# Mutations at the interface between a nanobody and CutA

The starting design was a 116-residue nanobody (VHH) modelled against the bacterial divalent-cation tolerance protein CutA. All structures and binding outcomes described here were computed, and none was measured. Residues are numbered sequentially along each chain, not by an antibody scheme.

Target sequence: MLVVSCTVPSVEVAQAISRVVVMEGLCACVNQIPNVVSYYVYEGEFCEDEELLLLMKTSEQNYQALEARLKELHPYDVPEIIASPITEGSPEYLSWMKSTLK

Starting design: EVQLVESGGGLVQAGGSLRLSCAASGSIAGVEVVGWYRQAPGKQRVVVASIGSDGSTYYSNSVKGRFTISRDNAKNTVYLQMNSLKPEDTAVYYCWLLIASTGSYWGQGTQVTVSS

Computed backbone of the complex, before any changes:
Amino acid sequence: MLVVSCTVPSVEVAQAISRVVVMEGLCACVNQIPNVVSYYVYEGEFCEDEELLLLMKTSEQNYQALEARLKELHPYDVPEIIASPITEGSPEYLSWMKSTLK
Amino acid sequence: EVQLVESGGGLVQAGGSLRLSCAASGSIAGVEVVGWYRQAPGKQRVVVASIGSDGSTYYSNSVKGRFTISRDNAKNTVYLQMNSLKPEDTAVYYCWLLIASTGSYWGQGTQVTVSS
Repeated sequence: MLVVSCTVPSVEVAQAISRVVVMEGLCACVNQIPNVVSYYVYEGEFCEDEELLLLMKTSEQNYQALEARLKELHPYDVPEIIASPITEGSPEYLSWMKSTLK
Repeated sequence: EVQLVESGGGLVQAGGSLRLSCAASGSIAGVEVVGWYRQAPGKQRVVVASIGSDGSTYYSNSVKGRFTISRDNAKNTVYLQMNSLKPEDTAVYYCWLLIASTGSYWGQGTQVTVSS
């Protein structure tokens, strides 16, 4: 099981993406964390962006389909999409995730 | 394929106003998100404002209180009213829309130049 992190530029985009990926069975759950500030260098320029963070709970099997779908929906050319393994979790919650995912 | 055409850009002095229009080739009544993005010279494209299908709005902090996004579903057009313009608002402004079934679409952009 994976937690996939993706940043989005506005609440409307966050809501639209979250609805799509949950309803299509690509994610069992999406958490939205508002008021995120991102600091980075892009093409030699220092950047500071106000964004929202999506934490998407999914399976290794769904990751490639999820990534492809996010790229279709996201307004940015290179959206932040990174995955971390869930090494430990409550058995009941992990079982629920497996039953909900396609 | 949805086509988007922006208009209303131009040269304006600081403190002035412009109204941008984005005409869509089809109905926008059911489109999940419509937004305005801008790209200043040498910078990446970033969000300015967006409006959802329920009429909810978002504004970046740099434009809150100065810019207003609106949509006219009868005309399949979205607008950006830009007041109290600053030189920092100089950019190419792009219309963007999101359709959950097919993905996102961009217009060609319209130049806004704010002189001091």

The nanobody engaged the target through both its CDRs and its framework. V33 of CDR1 lay against the target's helical E12 and V13, while CDR2 contacted target S10 and E12. CDR3 reached target V13, R69, E72, L73 and P75. Framework residues Y37, V47 and W106 covered loops bearing target P9, P75 and Y76, and framework K43, Q44 and N61 met strand residues Y40, Y42, E45 and E50 of the target. Each candidate was compared with the current lead, initially this design.

## 1. L98->Q

L98, in CDR3, rested against target L73. With glutamine in its place, predicted affinity fell. The model found no reliable pose, but a polar amide was probably a poor substitute in a contact between leucines.

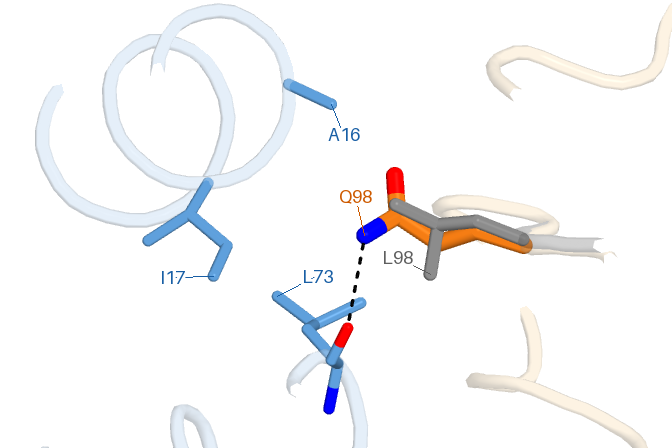
L98->Q near target A16, I17 and L73, with the old side chain in gray, the new one in orange and target residues in blue. Only one of the repeated predictions is pictured each time, with dashes for its possible hydrogen bonds; only those that persist from model to model count as bonds in the text.

## 2. S50->K

The CDR2 residue S50 formed a hydrogen bond with target E12. Lysine made predicted binding much weaker, and the complex could not be placed with confidence. Although its charge complements glutamate, lysine may have been too long for the space.

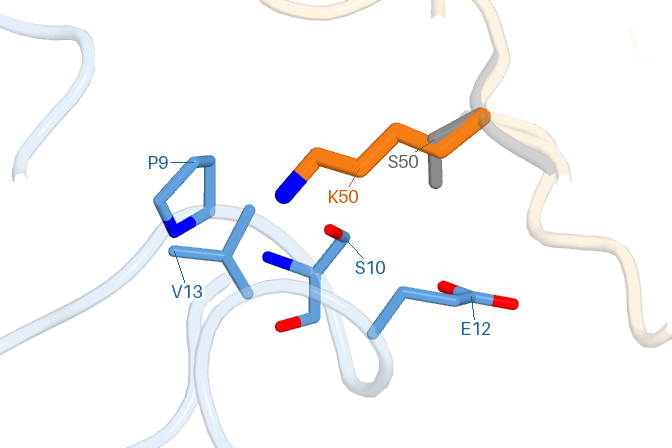
S50->K laid onto the earlier design's pose, with target P9, S10, E12 and V13.

## 3. S56->G

S56, also in CDR2, only grazed target E12. Its replacement by glycine left predicted affinity essentially unchanged, and the mutation was not kept. Glycine made the same marginal contact, suggesting that the hydroxyl contributed little at this stage.

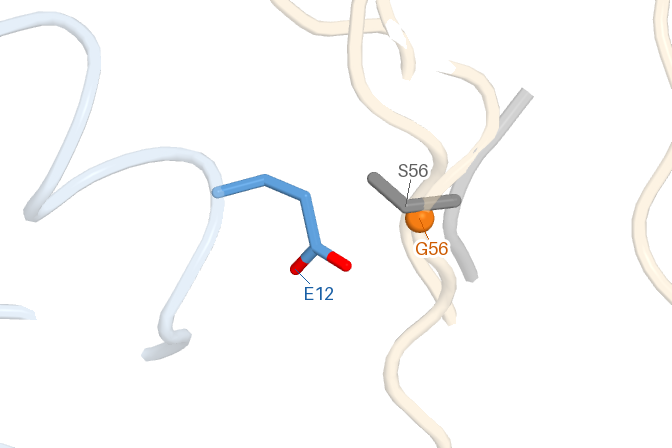
S56->G beside target E12.

## 4. V33->T

Binder V33 packed against target E12 and V13. The predicted effect of threonine was negative, and no dependable pose emerged. Threonine resembles valine in shape but exchanges a methyl for a hydroxyl, so this site probably favored a nonpolar surface.

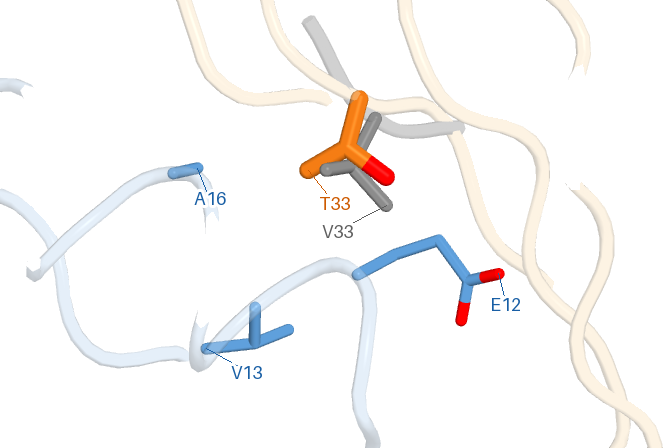
V33->T with target E12, V13 and A16.

## 5. W96->R

W96 of CDR3 spanned target V13 and P75. The arginine candidate was far less likely to bind, by the model, and its placement was uncertain. A flexible, charged side chain presumably could not replace a broad ring against these nonpolar residues.

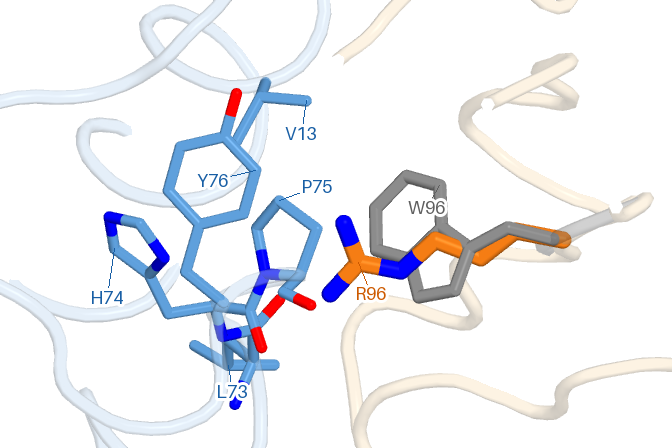
W96->R superimposed on the earlier design's pose, with target V13, L73, H74, P75 and Y76.

## 6. W96->V

The same tryptophan, in contact with target V13 and P75, was next changed to valine. Predicted affinity decreased sharply, again without a reliable pose. Together with the arginine result, this suggested that the site needed a side chain both large and hydrophobic.

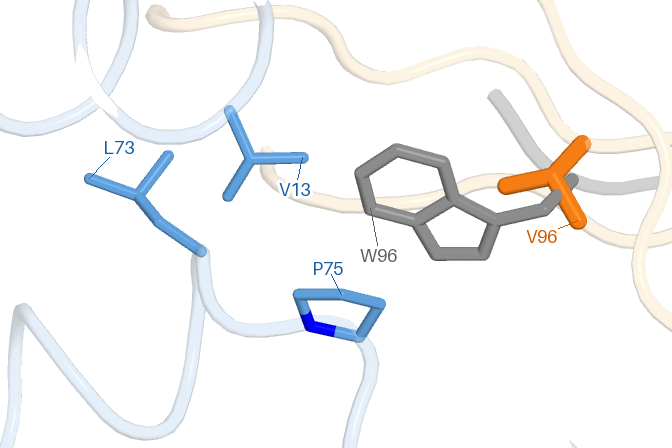
W96->V near target V13, L73 and P75.

## 7. G52->L

G52, in CDR2, made only glancing contact with target E12. Leucine had a strongly negative predicted effect. The model could not settle on a binding geometry, perhaps because the added bulk crowded the target helix.

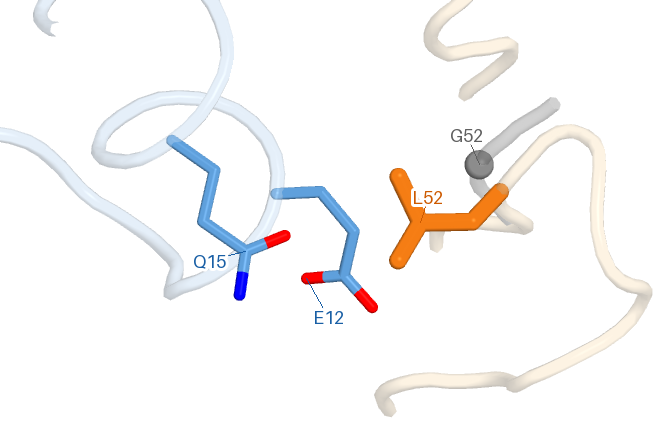
G52->L beside target E12 and Q15.

## 8. S50->N

Here asparagine replaced binder S50, the hydrogen-bond partner of target E12. Predicted affinity rose, and the candidate became the current lead. N50 bonded to target S10 instead. Elsewhere, binder R45 gained a salt bridge with target D77, while binder Y37 lost its packing on target P9. A compact amide apparently suited this polar site, although the distant changes may also have contributed.

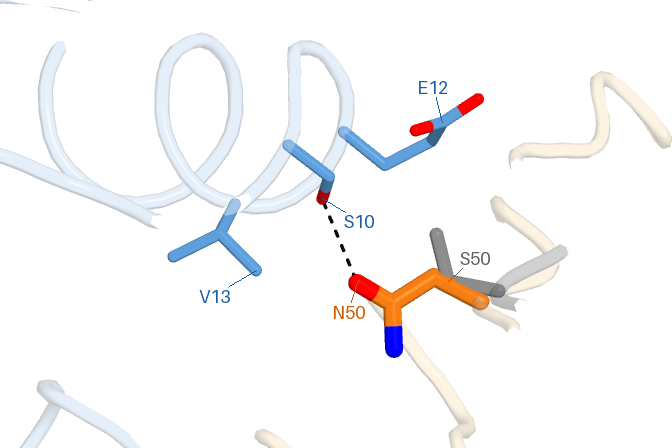
S50->N with target S10, E12 and V13.

## 9. G52->H

In the lead carrying N50, binder G52 still scarcely met target E12. With histidine there, predicted binding was much weaker. H52 packed against target E12 and Q15, but binder Q44 lost its hydrogen bond and packing with target Y40, and the salt bridge from binder R45 to target D77 disappeared. Accommodating the ring may have shifted the whole nanobody.

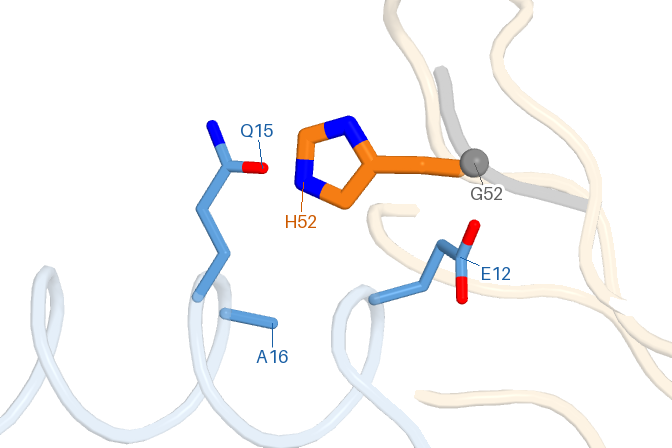
G52->H near target E12, Q15 and A16.

## 10. G52->V

Valine was then tried at the same glycine, on the fringe of target E12. Predicted affinity decreased. V52 packed on E12, binder N50 gained packing and a hydrogen bond there, and binder Y37 recovered target P9. However, binder V33 lost target V13, binder R45 lost target D77, and binder S56 lost a hydrogen bond it had by then formed with E12. The results at position 52 were consistent with too little room for added bulk, with the smaller valine costing least.

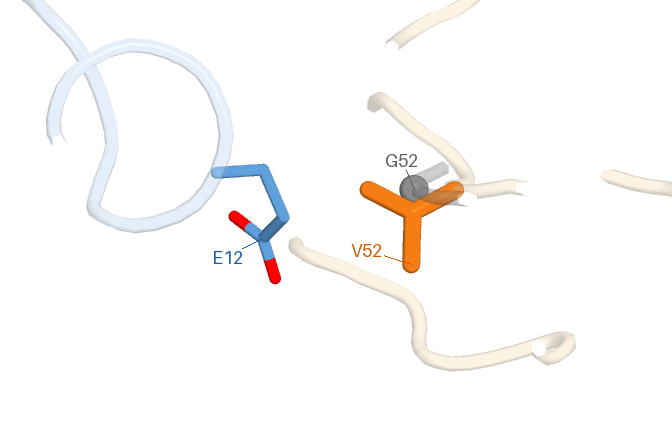
G52->V beside target E12.

## 11. L98->Y

Tyrosine replaced binder L98, the packing partner of target L73. By the model, this candidate was much less likely to bind, and no trustworthy pose was obtained. Given the glutamine result as well, the site seemed to prefer a nonpolar side chain of moderate size.

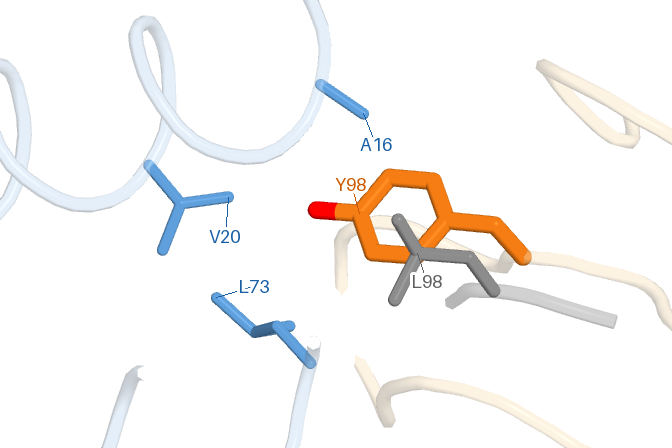
L98->Y with target A16, V20 and L73.

## 12. T57->R

T57, in CDR2, lay at the margin of target E12. The predicted effect of arginine was positive, and it joined N50 in the current lead. R57 remained just as peripheral, and binder Q44 lost its packing on target Y40, so the contacts did not explain the gain. Longer-range attraction to the acidic target surface was one possibility.

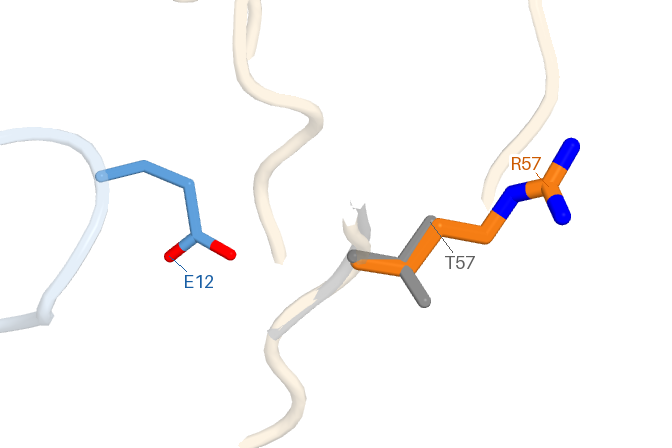
T57->R near target E12.

## 13. N50->F

Binder N50 was hydrogen-bonded to target S10. Predicted affinity fell steeply with phenylalanine, and the pose became unreliable. The ring could not supply that bond and, like lysine, was probably too large for a site that accepted serine and asparagine.

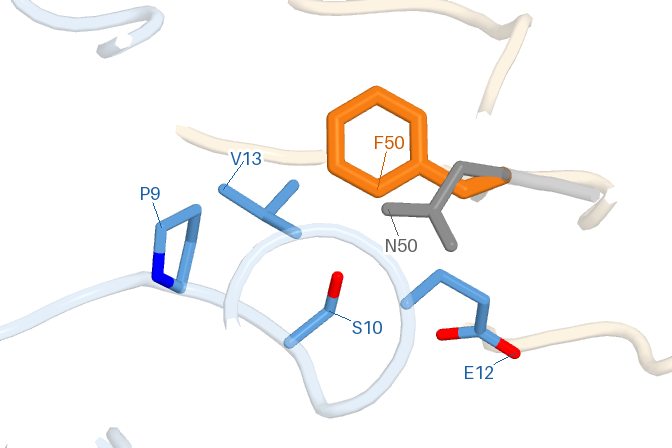
N50->F among target P9, S10, E12 and V13.

## 14. Y58->S

Y58, in CDR2, packed against target S10. Serine gave stronger predicted binding and was carried into the current lead alongside N50 and R57. S58 hydrogen-bonded to target E12, as did the backbone of binder R57. Binder N50 gained packing on target S10 and E12, although binder E32 no longer touched target A16. Exchanging the ring for a short hydroxyl side chain probably let CDR2 settle closer around the glutamate.

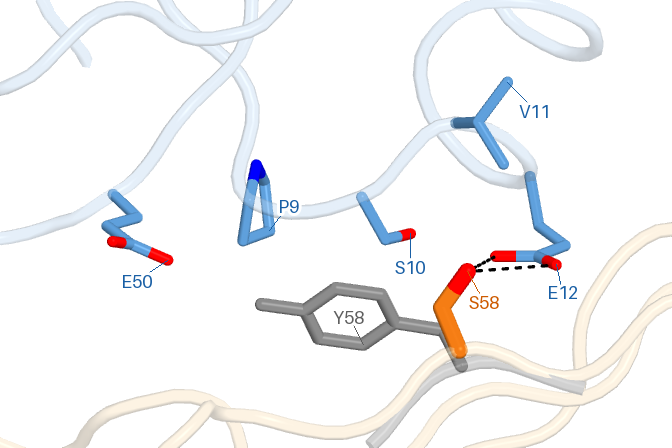
Y58->S with target P9, S10, V11, E12 and E50.

## 15. S58->R

Binder S58, now hydrogen-bonded to target E12, was changed to arginine. The predicted effect was strongly negative. R58 nevertheless packed on E12 and formed a salt bridge with it, binder N50 bonded to E12, and binder E32 gained packing on target A16 and a salt bridge with target R19. Against this, binder V47 lost its backbone hydrogen bond to target Y76, N50 its packing on target S10, and binder S56 its bond to E12. The new charge pairs apparently did not compensate for the disturbed fit.

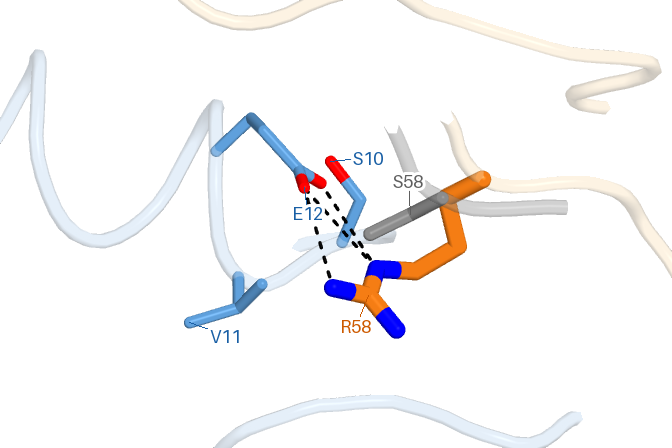
S58->R near target S10, V11 and E12.

## 16. S104->D

S104, in CDR3, was hydrogen-bonded to the backbone of target E72 through both its own backbone and its hydroxyl. Aspartate greatly decreased predicted affinity and left the pose uncertain. A carboxylate cannot donate a hydrogen bond as serine does, and it may also have been repelled by E72.

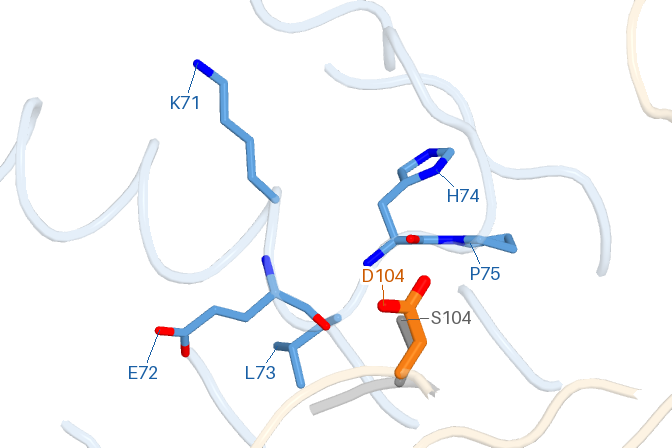
S104->D laid onto the earlier design's pose, with target K71, E72, L73, H74 and P75.

## 17. S104->Y

Tyrosine was also substituted for binder S104 and its hydroxyl link to the backbone of target E72. Predicted binding was far weaker. Y104 retained the bond between backbones and packed on target E72, L73 and H74, while binder S58 gained a backbone hydrogen bond to target E12. The side-chain bond to E72 was lost, however, suggesting, as with aspartate, that a short hydrogen-bond donor mattered here.

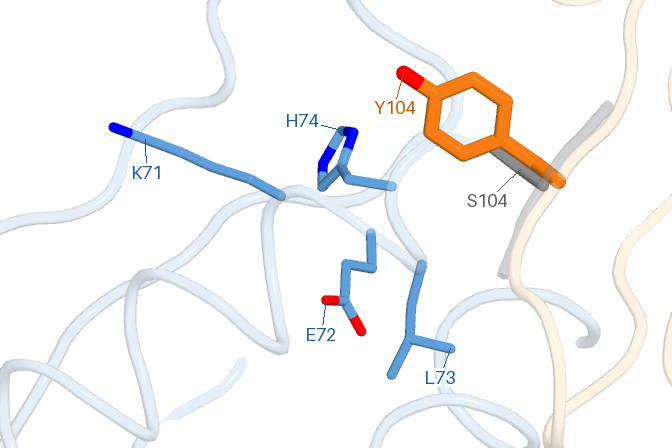
S104->Y with target K71, E72, L73 and H74.

## The final design and what the target favors

The best design combined S50->N + T57->R + Y58->S, all in CDR2. Its predicted binding was much stronger than that of the starting design, although the modelled interface was only moderately confident.

Final design: EVQLVESGGGLVQAGGSLRLSCAASGSIAGVEVVGWYRQAPGKQRVVVANIGSDGSRSYSNSVKGRFTISRDNAKNTVYLQMNSLKPEDTAVYYCWLLIASTGSYWGQGTQVTVSS

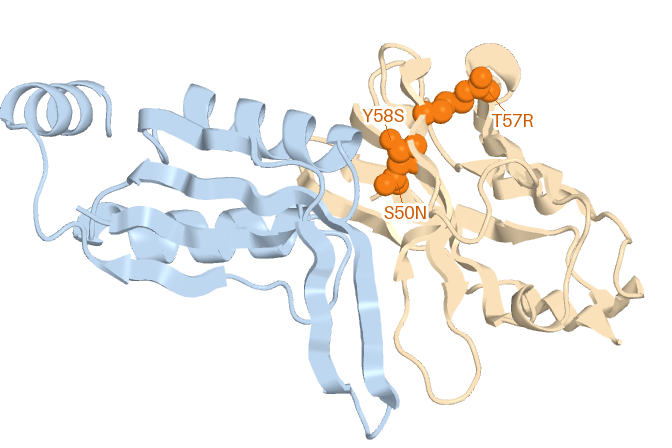
The whole final complex, with the target in pale blue, the binder in pale orange and side chains that differ from the start as orange spheres.

The predictions favored a closely fitted polar CDR2 around target S10 and E12. Binder N50 bonded to S10, while S56, S58 and the backbone of R57 bonded to E12. Asparagine was preferred at position 50, glycine at 52 and serine at 58. Arginine helped at 57 for reasons the contacts left unclear, and serine at 56 appeared dispensable only when tested in the starting design.

Against target V13, L73 and P75, the predictions favored nonpolar binder residues: valine at 33, the large tryptophan at 96 and leucine at 98. They also favored serine at binder position 104, bonded to the backbone of target E72. Binder Y37, K43, Q44, V47, N61, A100 and W106 completed the interface but were never varied.

The changes to avoid, by the model, were polar or ill-fitting replacements in the hydrophobic patch, added bulk at binder position 52, long or aromatic side chains at 50, and loss of the serine at 104. Positive charge directly beside target E12, at binder position 50 or 58, was also disfavored, even when a salt bridge formed.